# A Nanobody Against a DUF3874 Domain-Containing Protein

## The starting design and how it sits

The target is a DUF3874 domain-containing protein from *Parabacteroides merdae*; the chain used here may be only one domain of it. The binder is a nanobody, a single antibody domain of 116 residues. No laboratory measurement supports anything that follows: the structures and the binding outcomes alike are computed.

Target sequence: MVANNRQFQQIPPEEQLFLQYFRLPKKNEVGEFLLSIEILGRIKQKQRDFSYTKTVISNFGRLLKRNGIPSKRSNRGTIYQVVELSKS

Starting nanobody sequence: EVQLVESGGGLVQAGGSLRLFCAASGFTVSDYRMAWLRQAPGKRREWVALIDPEGSTYYADSVKDRFTISRDNAKNTVSLQMNSLKPEDTAIYFCARLSFDEDPLWGQGTQVTVSS

Predicted structure:
């Protein structure tokens, strides 16, 4: 196995696009609680040629958790607390 | 105050090379994911290259092996070396500071035009 205990971070297209349009809530900021697919759906609305598969949705959720995005379980699945950035 | 200023754009013939520079002030570039993106006329802004705080570099498939992102911590700058330029590389190139817990910071962009 080439990979070791140190994680080698990849920057997939969905992470790059997330960082363009979303961030973590600041202290005392409410934000929104969204499923991974809901976040990706909003990204697609901004980047119409962006597409994603079930594998990307699953990996995206893990990517969000790994980068400290707050999350919790709900009856809809895992939801992530994010802030959508204003249009630029 | 935090700021990014791009420079080094211009007109170049296909097959040529160009080096872009991004000067940062108000923060240390090595603390952040720093990226180059580009926007061609009538198209959306697309990712080009990224360097993370650990110094690992990442590239879009369309520029892999032709472009090199680098960082000069002493000058607090990020650079993009662009080789083997093609007309489809014509775009406004933006430097960005990306973060999960802060708003992204953008420069104003520098025009690169590749003539056939």
């Amino acid at each position: 196995m080439v990979a070791n205990n140190r994680q080698f971070q990849q920057i997939p297209p969905e992470e790059q696009l997330f960082l363009q349009y979303f961030r973590l809530p600041k202290k005392n900021e409410v934000g929104e609680f969204l499923l991974s697919i809901e976040i990706l759906g909003r990204i697609k609305q901004k980047q119409r040629d962006f597409s994603y598969t079930k594998t990307v949705i699953s990996n995206f959720g893990r990517l969000l958790k790994r980068n400290g995005i707050p999350s919790k379980r709900s009856n809809r699945g895992t939801i992530y607390q994010v802030v959508e950035l204003s249009k630029s | 105050e935090v700021q990014l200023v791009e420079s080094g754009g211009g007109l170049v013939q296909a097959g040529g090379s160009l080096r872009l520079f991004c000067a940062a002030s108000g923060f240390t570039v090595s603390d952040y994911r720093m990226a180059w993106l580009r926007q061609a006329p009538g198209k959306r802004r697309e990712w080009v290259a990224l360097i993370d705080p650990e110094g690992s570099t990442y590239y879009a498939d369309s520029v892999k092996d032709r472009f090199t992102i680098s960082r000069d911590n002493a000058k607090n700058t990020v650079s993009l070396q662009m080789n083997s330029l093609k007309p489809e590389d014509t775009a406004i190139y933006f430097c960005a500071r990306l973060s999960f817990d802060e708003d992204p910071l953008w420069g104003q962009g520098t025009q690169v035009t590749v003539s056939s």

Residues are numbered sequentially along each chain, so the nanobody numbers do not follow an antibody numbering scheme.

In the starting model, the third binding loop (CDR3) supplies the centre of the interface. The nanobody's Phe100 packs among the target's Glu15, Phe18, Leu19, Leu24, Leu63 and Asn67, a mostly greasy pocket lined largely by helices, and its backbone hydrogen-bonds to the backbone of target Leu24. Nearby, the nanobody's Leu98 packs on target Leu19, Asp101 on Leu24 and Pro104 on Leu85, while Asp103 forms a salt bridge with target Arg23. From CDR1, Arg33 pairs with target Glu15.

CDR2 covers a different patch, where a target strand runs into a loop. Here the nanobody's Leu50 packs on target Ile11, and Tyr58 lies across Gln9, Gln10 and Ile11. The framework also takes part: Leu37 packs on target Gln20, Trp47 on Gln16, and Arg44 reaches Gln47 and Asp49.

Each step below is compared with the running best, which at the outset is this starting design.

## Step 1: Leu50 to Asn, Tyr58 to Ile, Phe100 to Ile

This triple mutation, two changes in CDR2 and one in CDR3, is predicted to weaken binding. The running best stays as it was. Before the change, Leu50 and Tyr58 cover the target's Ile11 region and Phe100 fills the Leu19 pocket; afterwards the model offers no trustworthy placement for any of the three. One plausible reason is that two aromatic rings are lost at once, but the step cannot say which mutation matters most.

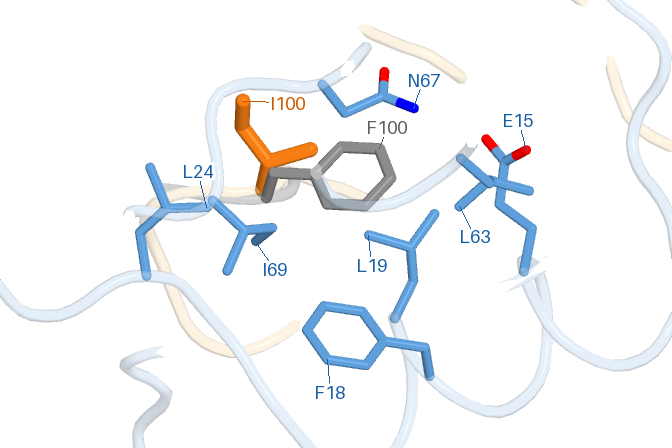
Phe100 to Ile, laid onto the earlier design's pose, with the old side chain in gray, the new one in orange and target residues including Glu15, Phe18, Leu19, Leu24, Leu63 and Asn67 in blue. In every panel, a dashed line is a polar contact in that particular model; the text counts only contacts that most of the models share.

## Step 2: Tyr58 to Phe, Phe100 to Leu, Asp103 to Glu

Predicted binding is reduced by this trio, and none of it is carried forward. Each replacement is conservative: Phe58 keeps a ring, Leu100 stays greasy and Glu103 keeps its negative charge. Even so, the contacts with the Gln9 to Ile11 stretch, the Leu19 pocket and Arg23 of the target can no longer be modelled with confidence. The loss of the ring at position 100 may contribute, though the three effects are not separated here.

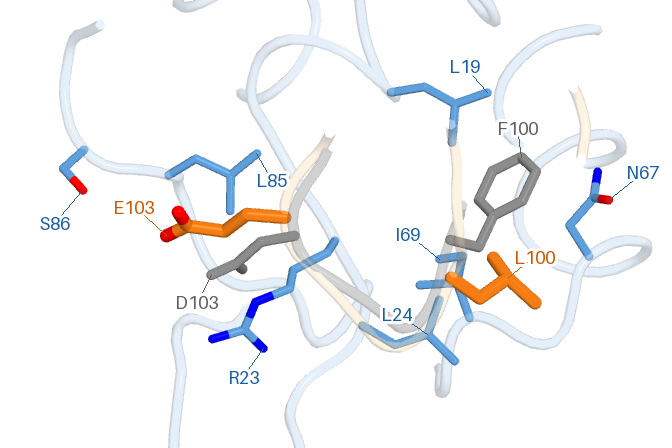
Phe100 to Leu and Asp103 to Glu, laid onto the earlier design's pose, near target Leu19, Arg23, Leu24, Asn67 and Leu85.

## Step 3: Arg33 to Ile

On its own, this CDR1 mutation is predicted to be deleterious, so Arg33 stays. In the running best, the nanobody's Arg33 forms a salt bridge with the target's Glu15, on the helix that also helps to line the Phe100 pocket. Isoleucine carries no charge and cannot replace that pairing, which probably leaves Glu15 without its partner. The variant's interface is not confidently resolved.

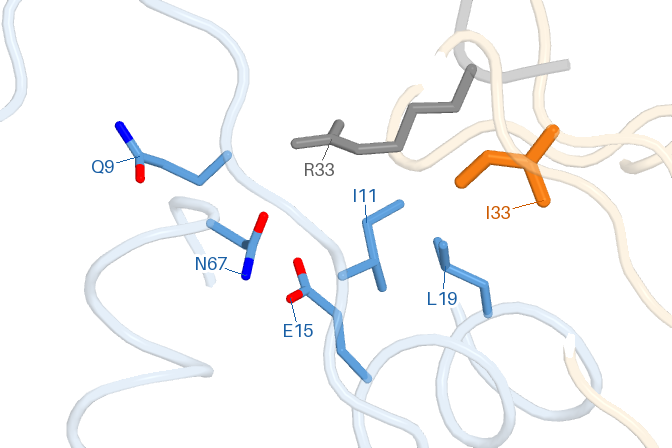
Arg33 to Ile, with target Gln9, Ile11, Glu15, Leu19 and Asn67.

## Step 4: Leu50 to Met

This single CDR2 mutation is predicted to strengthen binding, and Met50 joins the running best. The nanobody's Leu50 packs on the target's Ile11, and Met50 does the same. Methionine's longer, more flexible side chain may suit this greasy contact better, but the listed contacts do not really explain the gain. The only other recorded change is a small loss, as Asp101 in CDR3 no longer packs firmly on target Leu24.

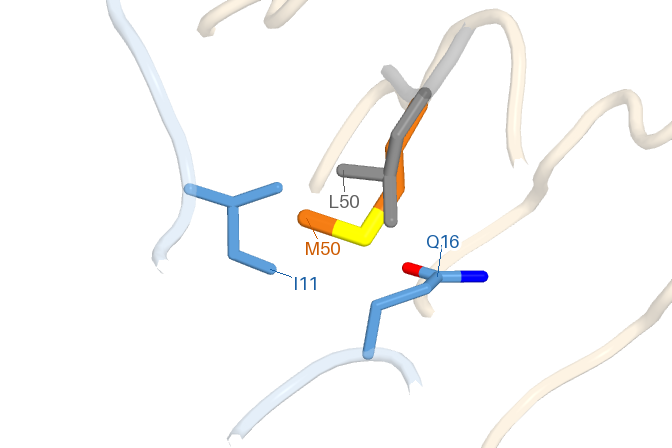
Leu50 to Met, with target Ile11 and Gln16.

## Step 5: Arg33 to Tyr, Tyr58 to Phe, Phe100 to Leu

Together, these mutations are predicted to diminish binding greatly, and the running best keeps all three original residues. Arg33 had been paired with target Glu15, Tyr58 had rested on Gln10 and Ile11, and Phe100 had filled the Leu19 pocket. None of these positions has a reliable pose in the variant. Tyrosine at 33 lacks arginine's positive charge, a likely cost, but the contributions of the three changes remain mixed.

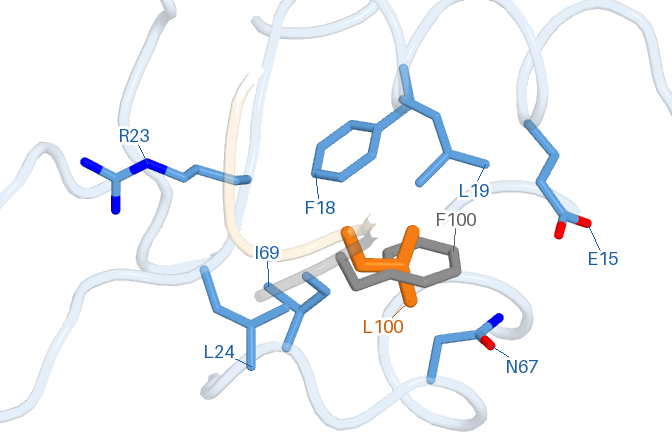
Phe100 to Leu, laid onto the earlier design's pose, with target Glu15, Phe18, Leu19, Arg23, Leu24 and Asn67.

## Step 6: Leu98 to Ile, Phe100 to Gly, Asp103 to Asn

Binding is predicted to be much weaker with these three CDR3 mutations, which are not kept. Leu98 had packed on target Leu19, Phe100 had occupied the neighbouring pocket and Asp103 had paired with target Arg23. Glycine has no side chain to fill a pocket, and asparagine has no charge to offer an arginine. Either loss could hurt, and the combined result does not rank them.

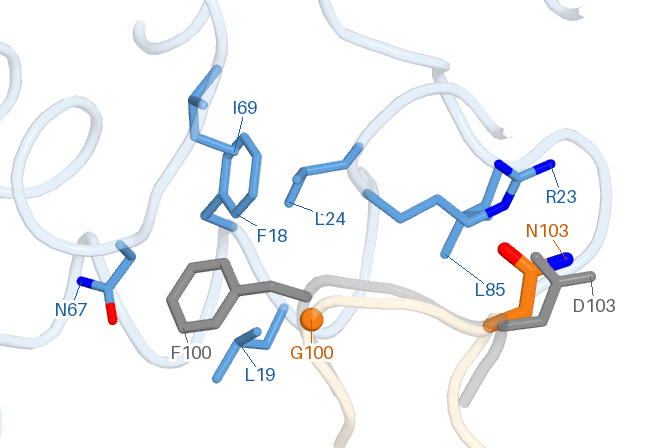
Phe100 to Gly and Asp103 to Asn, laid onto the earlier design's pose, with target Phe18, Leu19, Arg23, Leu24, Asn67 and Leu85.

## Step 7: Arg33 to His

Predicted binding is sharply reduced by this mutation, and Arg33 remains in place. Histidine can carry a positive charge, but near neutral pH it is mostly uncharged, and it is shorter than arginine. It is therefore probably a poor substitute in the salt bridge with the target's Glu15. The model finds no dependable arrangement for His33.

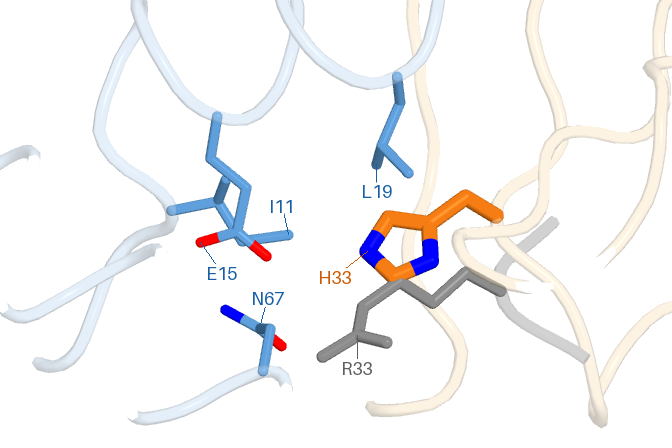
Arg33 to His, with target Ile11, Glu15, Leu19 and Asn67.

## Step 8: Phe100 to Thr

This mutation, made alone in CDR3, is predicted to weaken binding severely; the running best is unchanged. Phe100 packs on target Glu15, Phe18, Leu19, Leu24 and Asn67. Threonine is smaller, partly polar and has no ring, so it likely leaves much of this greasy pocket unfilled. No confident interface emerges with Thr100.

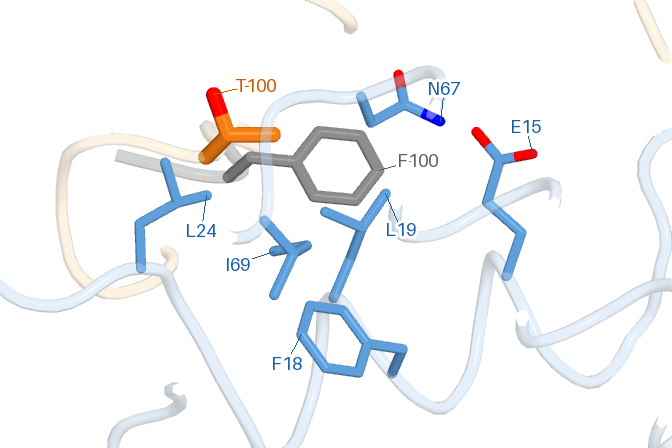
Phe100 to Thr, laid onto the earlier design's pose, with target Glu15, Phe18, Leu19, Leu24 and Asn67.

## Step 9: Phe100 to Ser

Serine at the same position is also predicted to be strongly deleterious, and phenylalanine is retained. The pocket around target Phe18 and Leu19 is the same as in the previous step, and serine is smaller still than threonine. A short polar side chain probably cannot make up for the packing of a full aromatic ring. The pose of the variant is again uncertain.

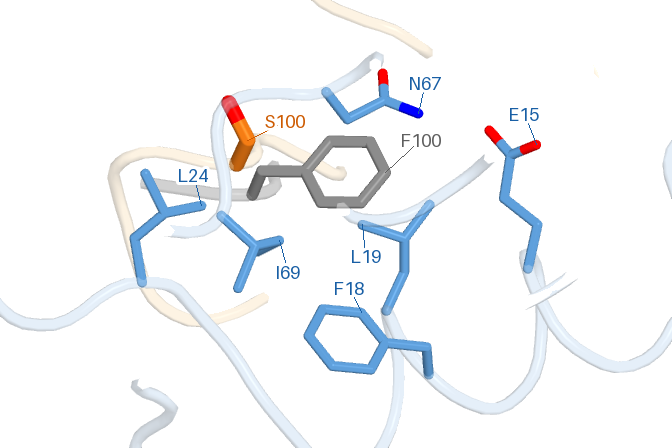
Phe100 to Ser, laid onto the earlier design's pose, with target Glu15, Phe18, Leu19, Leu24 and Asn67.

## Step 10: Asp103 to Thr

Late in CDR3, this single mutation is predicted to diminish binding by a large margin, so Asp103 is kept. Its role in the running best is a salt bridge with the target's Arg23. Threonine is polar but uncharged, and the loss of that charge pairing is the likeliest reason for the drop. Where Thr103 would settle is not clear from the model.

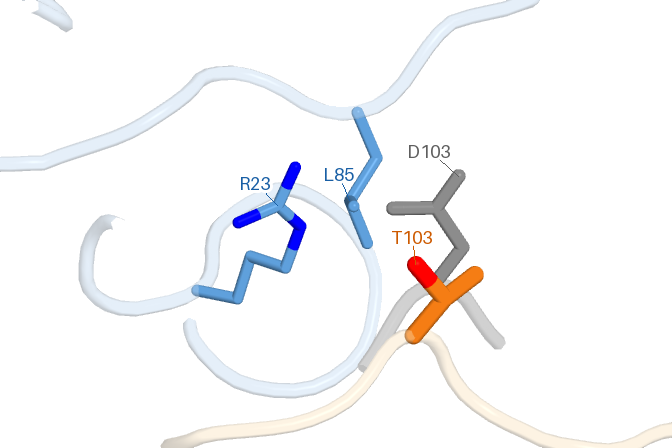
Asp103 to Thr, with target Arg23 and Leu85.

## Step 11: Met50 to Leu, Phe100 to Leu, Asp101 to Thr

The combination is predicted to be highly deleterious, and Met50, Phe100 and Asp101 all stay. It restores the starting residue at position 50, where Met50 packs on target Ile11, and alters two neighbours in CDR3. Asp101 had made only slight contact with target Leu24, whereas Phe100 had filled the pocket beside it. Replacing that ring with leucine is a plausible source of much of the loss, though this step does not isolate it.

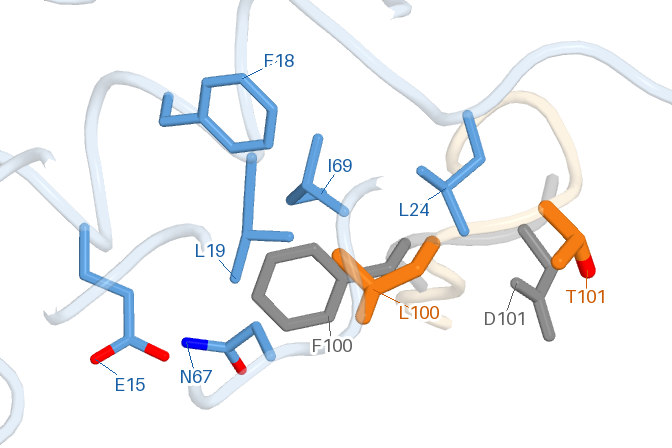
Phe100 to Leu and Asp101 to Thr, with target Glu15, Phe18, Leu19, Leu24 and Asn67.

## Step 12: Ser99 to Thr, Asp103 to Gly, Pro104 to Gly

Predicted binding is far lower with these three CDR3 mutations, and none is adopted. Ser99 had only grazed target Leu19, but Asp103 had paired with Arg23 and Pro104 had packed on Leu85. The two glycines remove both of those side chains, which probably strips contacts from this edge of the interface. How the loss divides between them cannot be told.

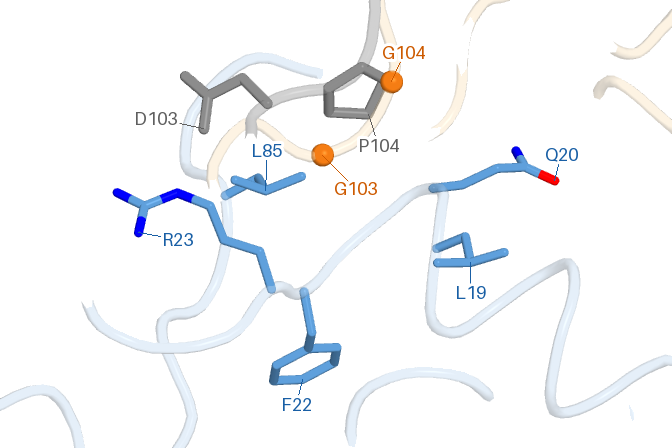
Asp103 to Gly and Pro104 to Gly, laid onto the earlier design's pose, with target Leu19, Gln20, Phe22, Arg23 and Leu85.

## Step 13: Thr57 to Leu, Tyr59 to Arg, Asp101 to Ser

This set, two changes in CDR2 and one in CDR3, is predicted to boost binding, and all three mutations enter the running best. Thr57 and Tyr59 had made only marginal contact with the target's Gln9 and Gln10. Leu57 now packs on target Arg6 and Phe8, with a backbone-to-backbone hydrogen bond to Gln9, and Arg59 also packs on Phe8. Ser101 packs on target Leu24, although Phe100 loses its own packing there. Fuller coverage of the Phe8 strand may explain the gain, but no single mutation can be credited.

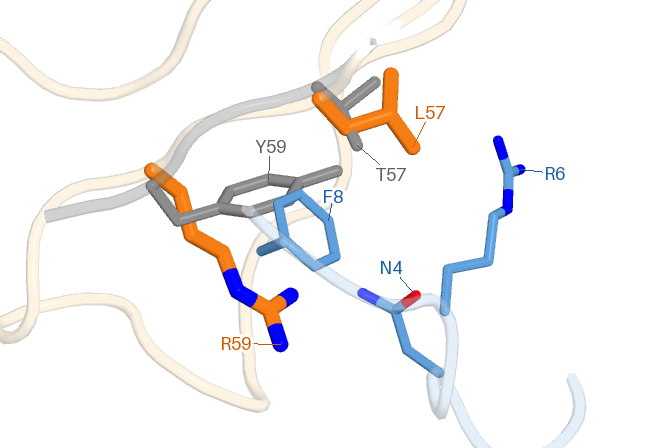
Thr57 to Leu and Tyr59 to Arg, with target Asn4, Arg6 and Phe8.

## Step 14: Tyr58 to Asp

Made alone in CDR2, this mutation is predicted to improve binding by a large margin, and Asp58 is carried forward. Tyr58 had packed on target Gln9, Gln10 and Ile11. Asp58 still touches all three, and its side chain adds a hydrogen bond to the backbone of Ile11. That polar contact is a reasonable explanation for the gain. Other contacts shift too: the nanobody's Arg33 now also packs on target Leu19, Arg44 pairs with Asp49 and no longer sits close to the like-charged Arg48, and Arg45 hydrogen-bonds to Gln20.

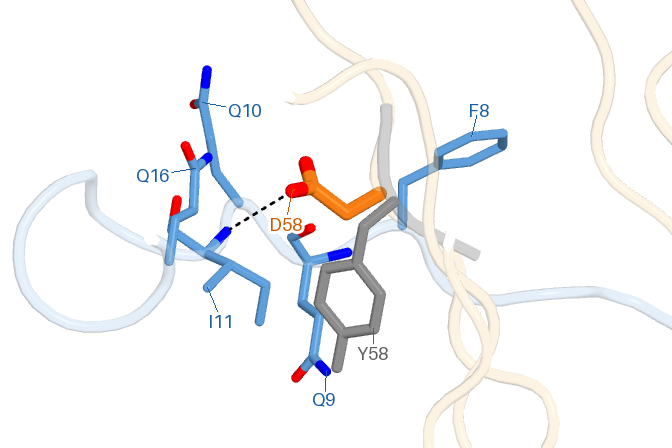
Tyr58 to Asp, with target Phe8, Gln9, Gln10, Ile11 and Gln16.

## Step 15: Phe100 to Ser

Tested again on the improved background, serine is predicted to weaken binding greatly, and Phe100 stays. The ring now packs on target Glu15, Phe18, Leu19, Leu63 and Asn67, with its backbone still bonded to that of Leu24. As before, serine is probably too small and too polar for the pocket. The new CDR2 contacts do not appear to compensate, and the variant has no well-defined pose.

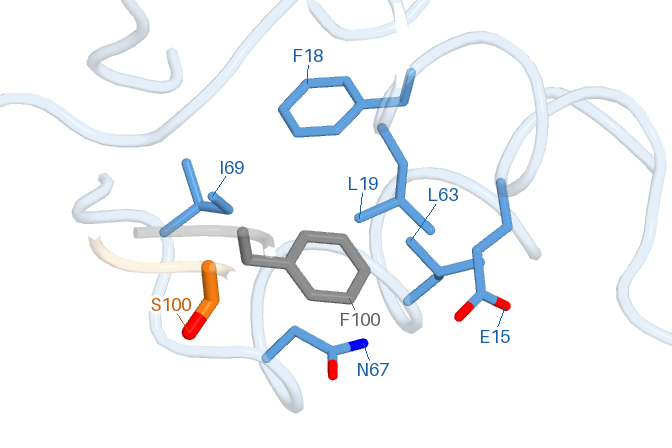
Phe100 to Ser, laid onto the earlier design's pose, with target Glu15, Phe18, Leu19, Leu63 and Asn67.

## Step 16: Phe100 to Leu

Leucine, now tried here without companions, is predicted to be strongly deleterious, so the running best does not change. This is an informative comparison, because leucine is greasy like phenylalanine and differs mainly in shape and in lacking a ring. The pocket around target Phe18, Leu19 and Leu63 therefore seems to need the aromatic side chain itself, not just any greasy one.

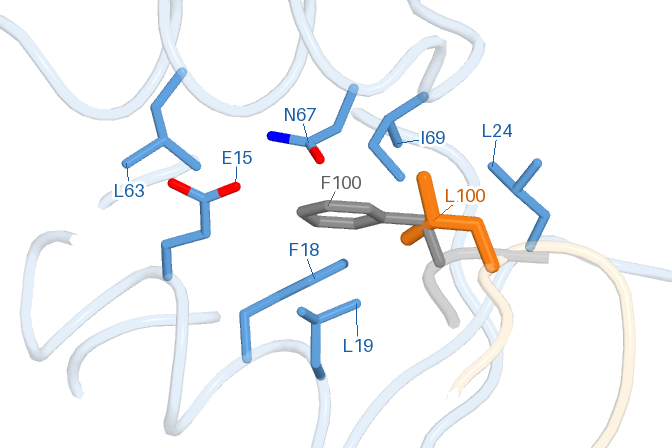
Phe100 to Leu, with target Glu15, Phe18, Leu19, Leu24, Leu63 and Asn67.

## Step 17: Asp103 to Phe

With this mutation predicted binding is markedly reduced, and Asp103 is retained. In the running best it both packs on target Arg23 and forms a salt bridge with it. Phenylalanine offers a large surface but no negative charge, so the missing charge pairing is again the probable cause. Bulk does not seem to be an adequate replacement, and the placement of Phe103 is unresolved.

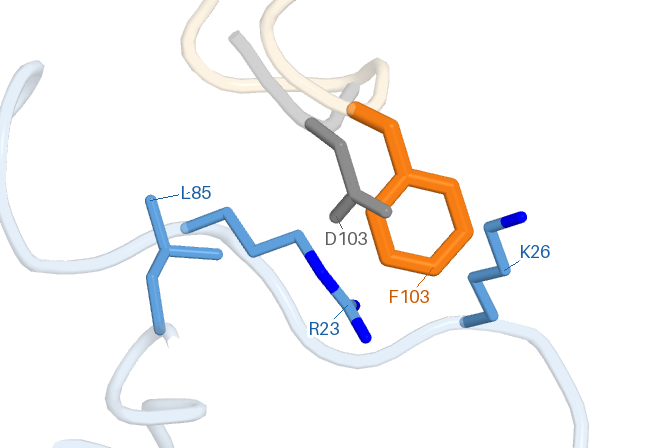
Asp103 to Phe, with target Arg23, Lys26 and Leu85.

## Step 18: Leu57 to Ile, Asp58 to Tyr, Phe100 to Pro

This triple mutation is predicted to be severely deleterious, and the running best stands. Leu57 had packed on target Phe8 while its backbone bonded to those of Gln7 and Gln9. Asp58 had hydrogen-bonded to the backbone of Ile11, and Phe100 had filled the Leu19 pocket. Proline has no aromatic ring, and the return to Tyr58 gives up the aspartate's polar contact. Both could plausibly contribute, but their shares are unknown.

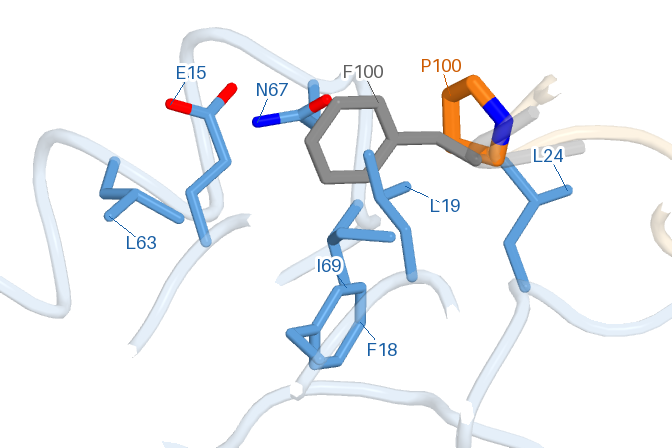
Phe100 to Pro, with target Glu15, Phe18, Leu19, Leu24, Leu63 and Asn67.

## The final design

The overall best is the design reached at step 14. It differs from the start by Leu50 to Met, Thr57 to Leu, Tyr58 to Asp, Tyr59 to Arg and Asp101 to Ser, and its predicted binding is far better than that of the starting design.

Final nanobody sequence: EVQLVESGGGLVQAGGSLRLFCAASGFTVSDYRMAWLRQAPGKRREWVAMIDPEGSLDRADSVKDRFTISRDNAKNTVSLQMNSLKPEDTAIYFCARLSFSEDPLWGQGTQVTVSS

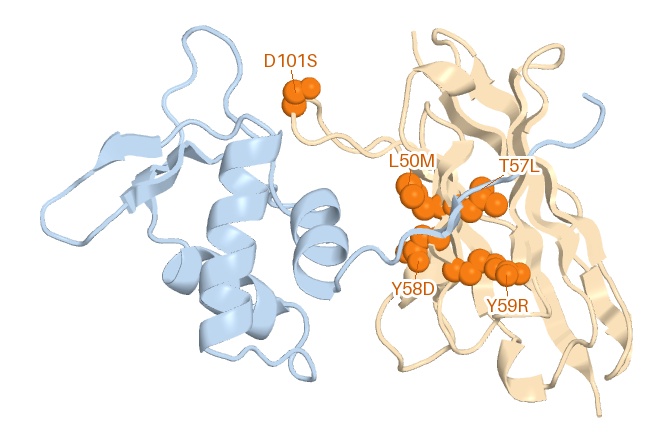
The whole final complex, with the target in pale blue, the nanobody in pale orange and the side chains that differ from the start as orange spheres.

## What this target wants from a binder

The predictions favor an aromatic anchor in CDR3. Phe100 fills the pocket formed by the target's Glu15, Phe18, Leu19, Leu63 and Asn67, and every replacement tried there goes with weaker predicted binding. Leucine, serine and threonine each fail alone; isoleucine, glycine and proline were tried only alongside other changes. Small, polar or merely greasy side chains are best avoided. Other aromatic residues remain untested.

Two charged residues flank this anchor. Position 33 favors arginine, facing target Glu15: isoleucine and histidine alone are both predicted to be deleterious. Position 103 favors aspartate, facing target Arg23, since threonine and phenylalanine alone both lose out. Glutamate was tried there only in a combination, so whether it could serve is open.

CDR2 offers the room for improvement. At position 50, a flexible greasy methionine is favored over leucine against target Ile11, while asparagine appears only in a losing combination. At position 58, aspartate is clearly favored over tyrosine, plausibly because it can hydrogen-bond to the backbone of Ile11. Leu57 and Arg59 extend the contact to target Phe8, but they arrived together with Ser101, so their separate values are unknown.

The supporting contacts from Leu98, Pro104 and the framework residues Leu37, Arg44, Arg45, Trp47 and Trp106 were never tested alone. Keeping them is the cautious choice. Overall, the predictions favor holding the aromatic anchor and its two charged neighbours fixed while adjusting CDR2 along the target's Phe8 to Ile11 stretch.